The target is Arabidopsis thaliana G-type lectin S-receptor-like serine/threonine-protein kinase SD3-1 (SD31).

Target sequence: EIQLGSKLVVGENTLWVSNNGDFALGFFNPPGLLNRFSIGIWFNSNSIPYDQRKVVWVAGAGVVVSDNSSYFELTRNGELVLFDSLLGVPVWNSKTNRFSVSSALLRDDGNLVLLKDREEIVWQSFG

Starting antibody Fv, with VH and VL each numbered sequentially: VH: QVQLQESGPGLVKPSQTLSLTCSFSGFSLSSRGYYVGWIRQPSGKGLEWLAHIYYSGSTSYNPSLKSRLTISKDTSKNQVSLKITSVTAADTAVYFCARVRYDWYRGYTAMDVWGQGTLVTVSS VL: DIQMTQSTSSLSASVGDRVTITCRASQSISNYLSWYQQKPGKAVKLLIYDASNLETGVPSRFSGSGSGTDYTLTISSLQQEDFATYFCQQYDNYPLTFGQGTKLEIK

Co-folded model of the target and the binder:
């Protein structure tokens, strides 16, 4: 379960992983771009090279950040925010600051969900 | 100790295919972390990037030359090869291979280790 | 394609001088820029990556700076072994492109 304040940073090679390990959420370099990074969810298999893993969801329909200090955060206000540190602005957010989010979960089916009271889904990546 | 060494034919006739091999040691393309790429330098001119290849086999090519270039790897031999078809005098250059730090999460940084280069002359 | 321009093709300086070599990109490259040193008959050597990071083993007299489209390589106290040609290279977008080079000659 992903707690409020959790953050992923470009270049730190850190991931949010489903409980069974089958899915991962993290930064990736989209095909055809050089030093641009998106947040996505992919099937997490050691037998698939990293750049050939199938990305099943991308935050903001493929918006990118360009700096290796950029980050993706579940804020204390319950928003998912993709922040470009070079530009100094958020490039995408989930718009969930009024949803009383207590945590996030990357489910074993690859769906990222935001939870109220650790149980009620108030936002999801597949929706 | 990371080392790269280019080998090639020295002389190639126009319209033939130029084949180059980069042999390297001190790292491998069996796992993530690096591209190996090719760069050339015509006499008295600047450097021109040609292509690179990742451990997965994924490739990228300079669009101005893409129709004539093929890059491939032999992971077990620690080798990367480049072929250039239909060569002309404009393909006369010193050819370098280089290692690049790259990771899917971290991106491309720089060509951190180069070979010494091999001269290829295209002449009839 | 992103063009990299080194407007000075040749520079002369004396040992001990502070030397600045410039590189201009045709568009912003987000500090994805490296500097290389090339000497005849030798492998090209990486000096600086990400505009300002000194590569391991490179003397501290070398430094890089700049942002956006304008970047510089500085040698704070030129040594005899620094006689070489210096190239910038961008890796912001494909294709990877290099500056034309600046040849540094020691008086």
């Amino acid at each position: 379960e992903i707690q409020l304040g959790s953050k992923l940073v470009v270049g730190e090679n850190t991931l949010w992983v489903s409980n069974n390990g089958d899915f991962a959420l993290g930064f990736f370099n989209p095909p055809g771009l050089l030093n641009r990074f998106s947040i996505g969810i992919w099937f997490n298999s050691n037998s698939i090279p990293y750049d050939q893993r199938k990305v099943v969801w991308v935050a903001g329909a493929g918006v990118v950040v360009s700096d290796n200090s950029s980050y993706f955060e579940l804020t204390r206000n319950g928003e998912l925010v993709l922040f470009d540190s070079l530009l100094g602005v958020p490039v995408w957010n989930s718009k969930t600051n009024r949803f009383s989010v207590s945590s996030a979960l990357l489910r074993d089916d690859g769906n990222l969900v935001l939870l109220k009271d650790r149980e009620e889904i108030v936002w999801q990546s597949f929706g | 100790q990371v080392q790269l060494q280019e080998s090639g034919p020295g002389l190639v006739k126009p319209s033939q295919t130029l084949s180059l091999t980069c042999s390297f040691s001190g790292f491998s393309l069996s796992s993530r972390g690096y591209y190996v790429g090719w760069i050339r330098q015509p006499s008295g001119k600047g450097l021109e990037w040609l292509a690179h290849i990742y451990y997965s086999g994924s490739t990228s090519y300079n669009p101005s030359l893409k129709s004539r270039l093929t890059i491939s790897k032999d992971t077990s031999k620690n080798q990367v090869s480049l072929k250039i078809t239909s060569v002309t005098a404009a393909d006369t250059a010193v050819y370098f291979c280089a290692r690049v730090r790259y990771d899917w999460y971290r991106g491309y940084t720089a060509m951190d280790v180069w070979g010494q280069g091999t001269l290829v002359t295209v002449s009839s | 394609d992103i063009q990299m321009t080194q407007s000075t093709s040749s520079l002369s300086a004396s040992v001990g001088d502070r030397v600045t070599i410039t590189c201009r990109a045709s568009q912003s490259i987000s500090n994805y820029l490296s500097w290389y040193q090339q000497k005849p008959g030798k492998a090209v050597k990486l000096l600086i990556y990400d505009a300002s990071n000194l590569e391991t083993g490179v003397p501290s007299r070398f430094s890089g700076s700049g942002s956006g489209t304008d970047y510089t390589l500085t040698i704070s106290s030129l040594q005899q072994e620094d006689f070489a040609t210096y190239f910038c290279q961008q890796y912001d977008n494909y294709p990877l492109t290099f500056g034309q080079g600046t040849k540094l000659e020691i008086k």

All structures and binding outcomes here are computed predictions rather than measurements.

## Step 1: VH 32

VH Arg32 rests against target Tyr50. What does Arg32Val do?

Prediction: It is expected to weaken binding and is dropped. Valine touches target Pro49, Tyr50 and Asp51, but VH Tyr55 trades its hydrogen bond to the Tyr50 backbone for one to Asp51, and both it and VH Ser56 leave Pro49. This rearrangement may cost more than valine adds.

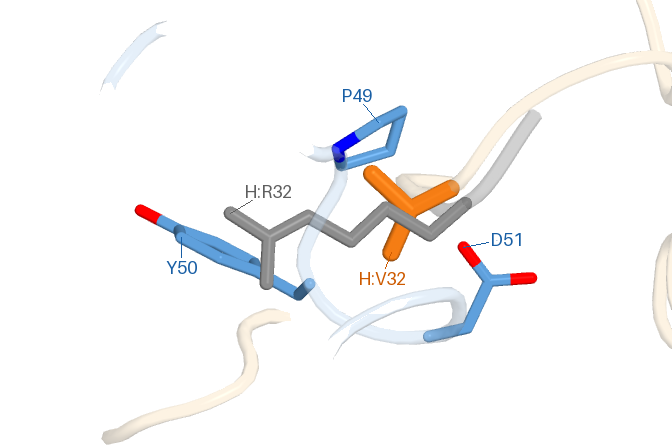
VH Arg32Val, with the old side chain gray, the new one orange, and target Pro49, Tyr50 and Asp51 blue. In every panel, a dashed line is a polar contact in that particular model; the discussion ignores those that don't recur across predictions.

## Step 2: VH 60 and 105

VH Ser60 has no steady target contact, while VH Tyr105 touches target Asn13 and pairs backbones with Gly11. What follows from Ser60Tyr with Tyr105Phe?

Prediction: Modelled binding is about the same, so the starting design stays. Phenylalanine keeps those contacts and adds target Leu15 and Tyr50, while the new tyrosine grazes Asp51. A lost hydrogen bond between VL Tyr91 and target Asn35 may offset the extra packing.

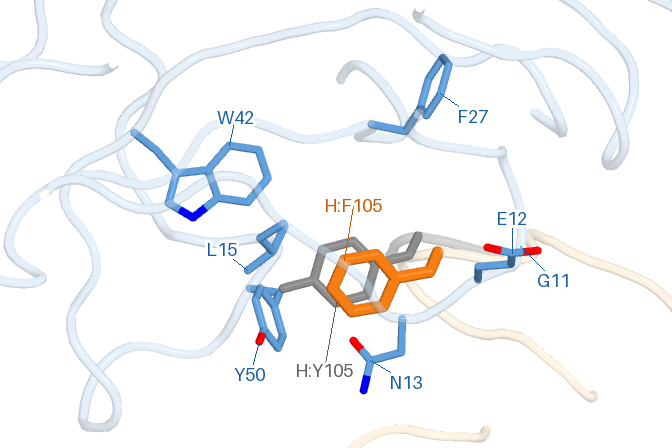
VH Tyr105Phe near target Gly11, Asn13, Leu15 and Tyr50.

## Step 3: VH 58

VH Ser58 hydrogen-bonds to target Asp51. How does Ser58Ile fare?

Prediction: The substitution is predicted to strengthen binding greatly, giving the best design so far. The pose shifts: isoleucine and VH Tyr54 settle against target Pro31, VH Tyr35 bonds to the target Gly32 backbone, and VH Tyr55 releases target Pro49 and Tyr50. Covering proline's nonpolar ring probably pays better than the serine's hydrogen bond, for which water competes.

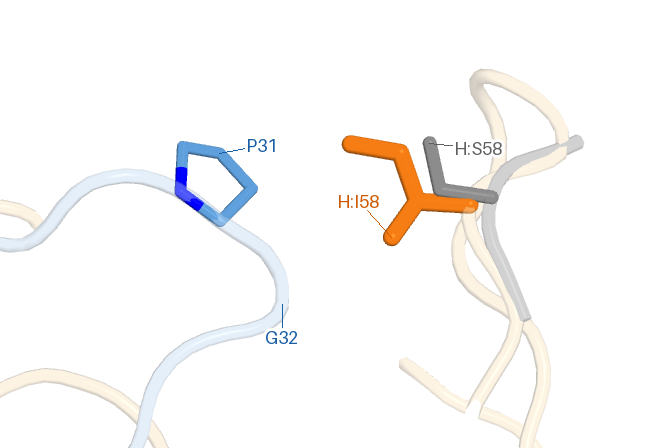
VH Ser58Ile beside target Pro31 and Gly32.

## Step 4: VH 32, VL 30 and 92

The VH Arg32 backbone now bonds to target Asp51. VL Ser30 grazes target Asn35, Asp67 and Asn68, and VL Asp92 bonds to that same Asn35. What about VH Arg32Ser with VL Ser30Arg and Asp92Arg?

Prediction: Computed binding hardly moves, and none is kept. Serine bonds to the target Asp51 backbone, and both new arginines form salt bridges with target Asp67. However, VH Arg106 loses its own bridge there and VL Arg92 approaches the like-charged target Arg36, so the effects may cancel.

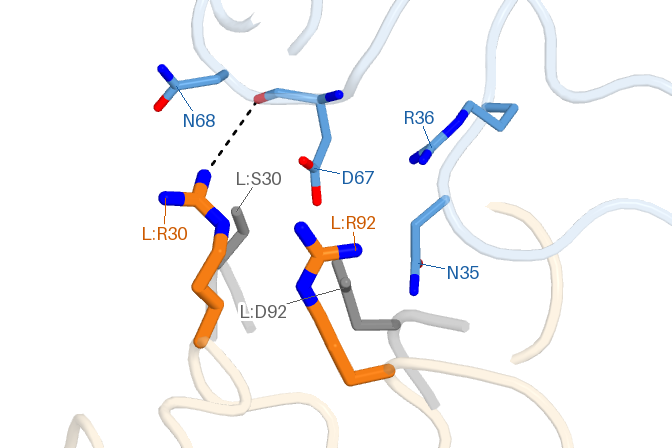
VL Asp92Arg and Ser30Arg near target Asn35, Arg36 and Asp67.

## Step 5: VH 31, 32, 105 and 106

VH Ser31 brushes target Asp51, to which the VH Arg32 backbone bonds. VH Tyr105 contacts target Asn13, Trp42 and Arg53, and VH Arg106 pairs with target Asp67. What comes of Ser31Thr, Arg32Thr, Tyr105Phe and Arg106Gln?

Prediction: Together they are predicted to boost binding slightly, and all carry forward. VH Thr31 makes only glancing contact, while VH Thr32 meets target Pro49 and bonds to Asp51. Phenylalanine nestles among target Asn13, Leu15, Trp42 and Tyr50, and glutamine bonds to Asn13 and the Gly11 backbone. That largely nonpolar patch plausibly suits phenylalanine, but no single substitution can be credited.

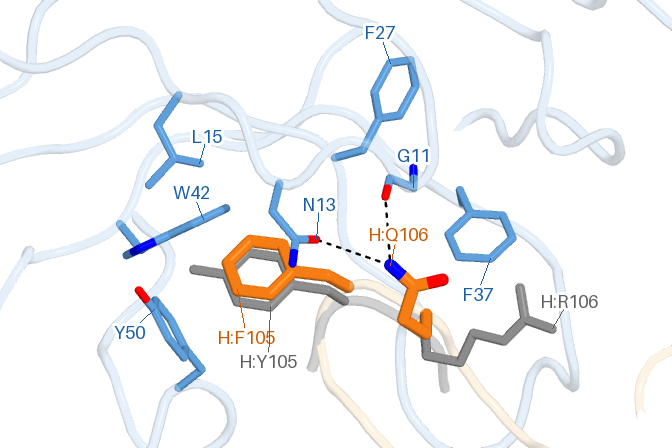
VH Tyr105Phe and Arg106Gln among target Gly11, Asn13, Trp42 and Tyr50.

## Step 6: VL 92

VL Asp92 now holds target Arg36 through a salt bridge and a backbone hydrogen bond. What is the effect of Asp92Asn?

Prediction: It leaves expected binding essentially unchanged and is not adopted. Asparagine hydrogen-bonds to target Asn35 instead, suggesting that one polar contact can replace another here.

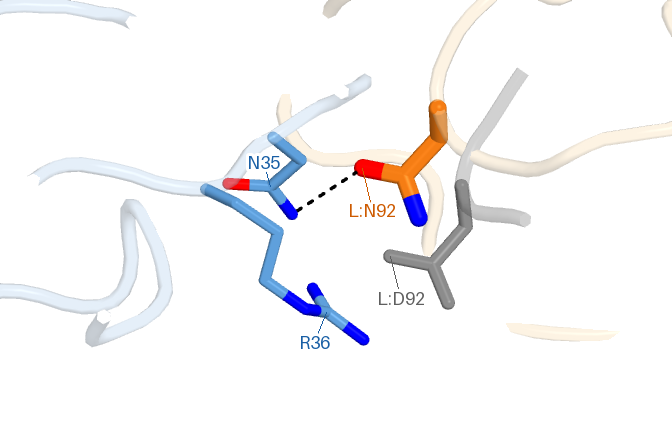
VL Asp92Asn beside target Asn35 and Arg36.

## Step 7: VH 60 and 111, VL 92

VH Ser60 skims target Gly32, VH Met111 has no steady target contact, and VL Asp92 still pairs with target Arg36. How do VH Ser60Asn, VH Met111Phe and VL Asp92Asn combine?

Prediction: No real change in binding is predicted, and the best design so far stands. VH Asn60 bonds to the target Gly32 backbone and VL Asn92 to target Asn35, while phenylalanine finds no lasting partner. Losses, including the bond from VH Tyr55 to target Gln52, may balance these gains.

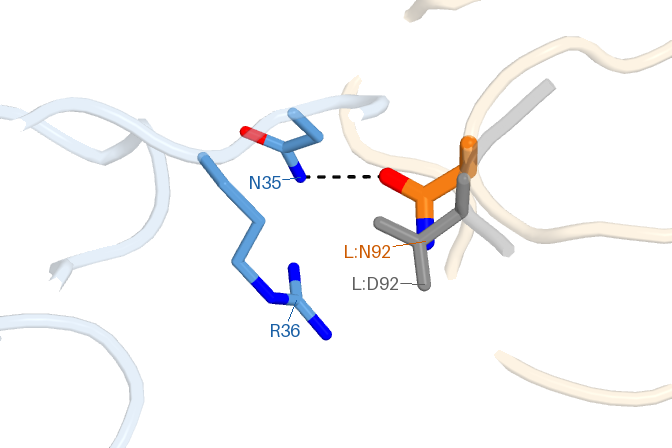
VL Asp92Asn with target Asn35 and Arg36.

## Step 8: VH 32 and VL 94

VH Thr32 contacts target Pro49 and Asp51. VL Tyr94 lies against target Leu34 and bonds to the Gly32 backbone. What happens with VH Thr32Ser and VL Tyr94Trp?

Prediction: Modelled binding holds level, and neither is retained. Serine still bonds to target Asp51, and tryptophan repeats the tyrosine's contacts, so the larger ring seems to add little.

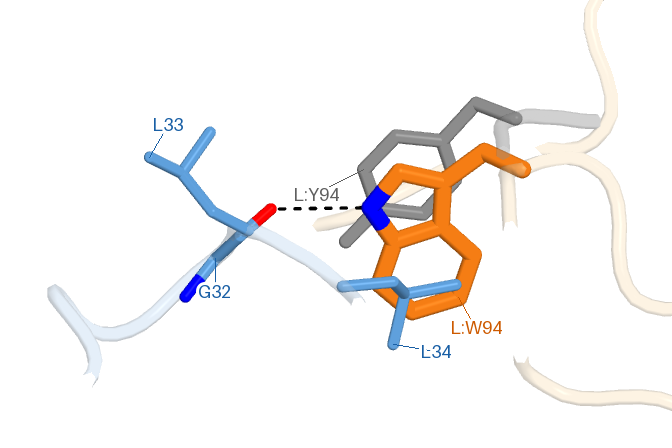
VL Tyr94Trp beside target Gly32, Leu33 and Leu34.

## Step 9: VH 100 and 106, VL 92

VH Val100 lacks steady target contact, VH Gln106 bonds to target Gly11 and Asn13, and VL Asp92 pairs with target Arg36. What do VH Val100Ile, VH Gln106Arg and VL Asp92Asn bring?

Prediction: The set is predicted to strengthen binding and becomes the best design so far. Isoleucine also lacks steady contact, the restored arginine only brushes target Asn29 and Phe37, and asparagine bonds to target Asn35. These contacts do not explain the gain, and VL Asp92Asn alone made little difference.

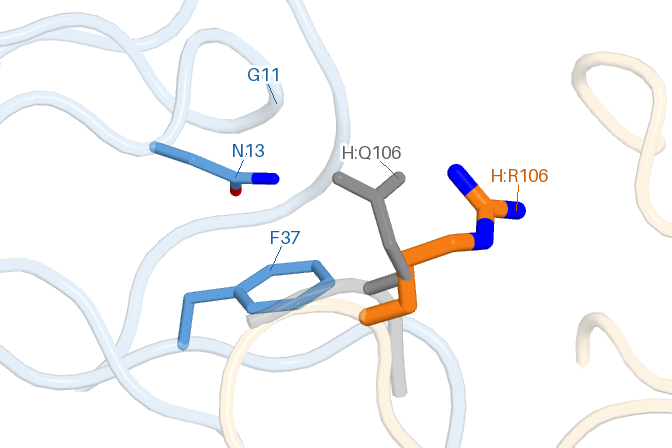
VH Gln106Arg near target Gly11, Asn13 and Phe37.

## Step 10: VH 55 and 105

VH Tyr55 lightly touches target Asp51 and Gln52, while VH Phe105 sits against target Asn13, Trp42 and Tyr50. Where do Tyr55Gln and Phe105Thr lead?

Prediction: They are predicted to diminish binding sharply and are discarded. Both new side chains merely graze the target, and VH Trp104 loses its packing against target Tyr50 and Asp51. Threonine is probably too small to replace the ring, though either substitution could contribute.

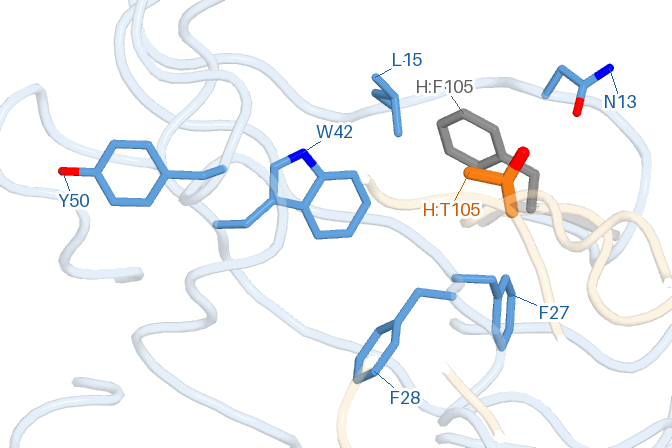
VH Phe105Thr among target Asn13, Phe27, Trp42 and Tyr50.

## Step 11: VH 32, 33 and 60

VH Thr32 and Gly33 just reach target Asp51, and VH Ser60 skims target Gly32. What results from Thr32Ser, Gly33Asn and Ser60Asn?

Prediction: With computed binding much the same, all are set aside. VH Ser32 and the VH Asn33 backbone bond to target Asp51, and VH Asn60 to the target Gly32 backbone. VH Tyr54 loses its bond to target Asp51, which may simply be exchanging partners.

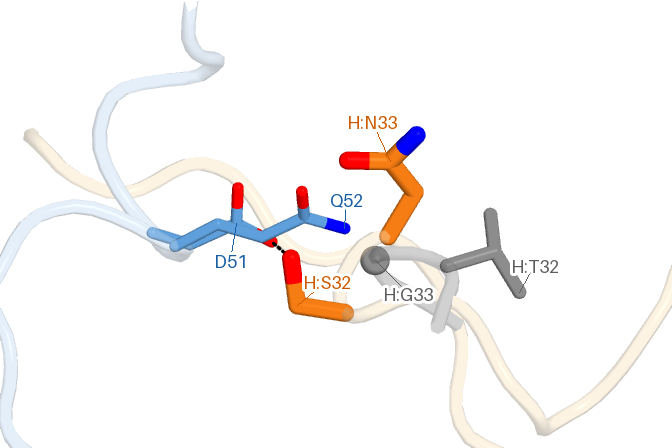
VH Thr32Ser and Gly33Asn beside target Asp51 and Gln52.

## Step 12: VH 32, 35 and 60

VH Tyr35 bonds to the target Gly32 backbone, while VH Thr32 and Ser60 brush target Asp51 and Gly32 respectively. What if Tyr35Trp accompanies Thr32Ser and Ser60Asn?

Prediction: Binding is expected to stay similar, and none carries forward. Serine and asparagine form their hydrogen bonds again. Tryptophan covers target Pro31 and Gly32 but gives up the tyrosine's bond, and VH Tyr102 loses packing against target Asn29, apparently an even trade.

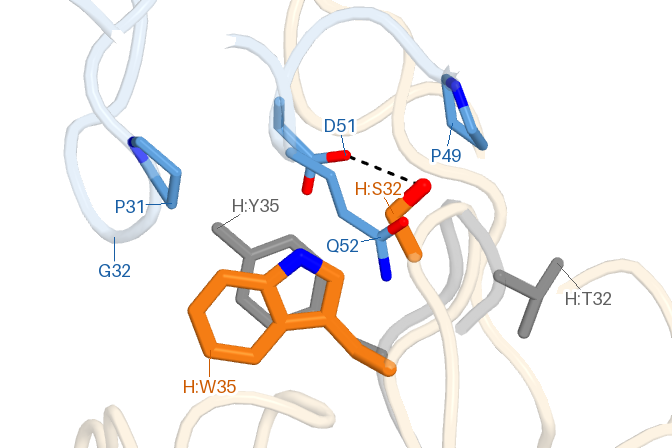
VH Thr32Ser and Tyr35Trp near target Pro31, Gly32 and Asp51.

## Step 13: VH 29, 32 and 60

VH Leu29 has no steady target contact, and VH Thr32 and Ser60 still graze target Asp51 and Gly32. How does Leu29Phe fare with Thr32Ser and Ser60Asn?

Prediction: The trio makes little difference to modelled binding and is left out. Only asparagine gains a definite contact, at target Gly32, and that hydrogen bond seems worth little.

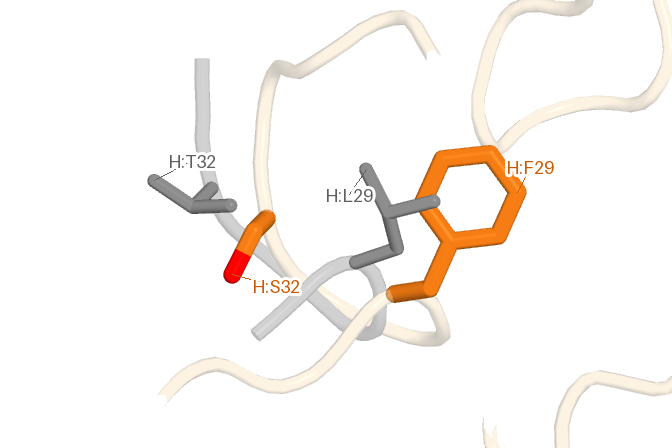
VH Thr32Ser and Leu29Phe, with no target residue close enough to draw.

## Step 14: VH 105

VH Phe105 lies against target Asn13, Trp42 and Tyr50. What does Phe105Leu do?

Prediction: Leucine is predicted to weaken binding, so phenylalanine stays. It reaches the same residues, although VL Tyr94 loses packing against target Gly32. A flat ring likely fits the aromatic neighbours better than a branched chain.

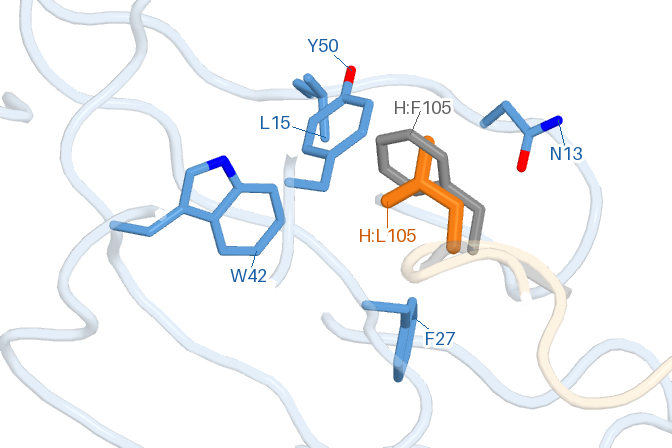
VH Phe105Leu among target Asn13, Trp42 and Tyr50.

## What this target wants

The overall best design comes from step 9 and is predicted to bind far more strongly than the start. It carries VH Ser31Thr, Arg32Thr, Ser58Ile, Val100Ile and Tyr105Phe, plus VL Asp92Asn.

Final sequence: VH: QVQLQESGPGLVKPSQTLSLTCSFSGFSLSTTGYYVGWIRQPSGKGLEWLAHIYYSGITSYNPSLKSRLTISKDTSKNQVSLKITSVTAADTAVYFCARIRYDWFRGYTAMDVWGQGTLVTVSS VL: DIQMTQSTSSLSASVGDRVTITCRASQSISNYLSWYQQKPGKAVKLLIYDASNLETGVPSRFSGSGSGTDYTLTISSLQQEDFATYFCQQYNNYPLTFGQGTKLEIK

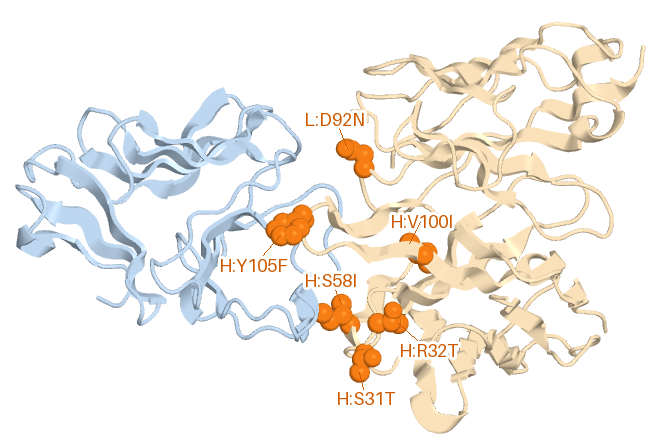
The final complex, with the target pale blue, the binder pale orange and changed side chains as orange spheres.

The predictions favor nonpolar cover for target Pro31, supplied by VH Tyr54 and by VH Ile58, the only substitution to help on its own. They also favor an aromatic core, with VH Phe105 against target Asn13, Trp42 and Tyr50. Beside it, VH Trp104, never varied, contacts target Phe28, Trp42, Tyr50, Asp51 and Val55 and pairs backbones with Asn29. VH Tyr35, Tyr102 and Tyr108 and VL Tyr94 line the target loop from Asn29 to Leu34, while VL Tyr32 and Asn92 meet target Asn35.

Several polar side chains appear acceptable at VH 32 and VL 92, but added hydrogen bonds or salt bridges bring no reliable predicted gain. The predictions argue against losing the aromatic ring at VH 105 and, at least in the starting pose, against valine at VH 32.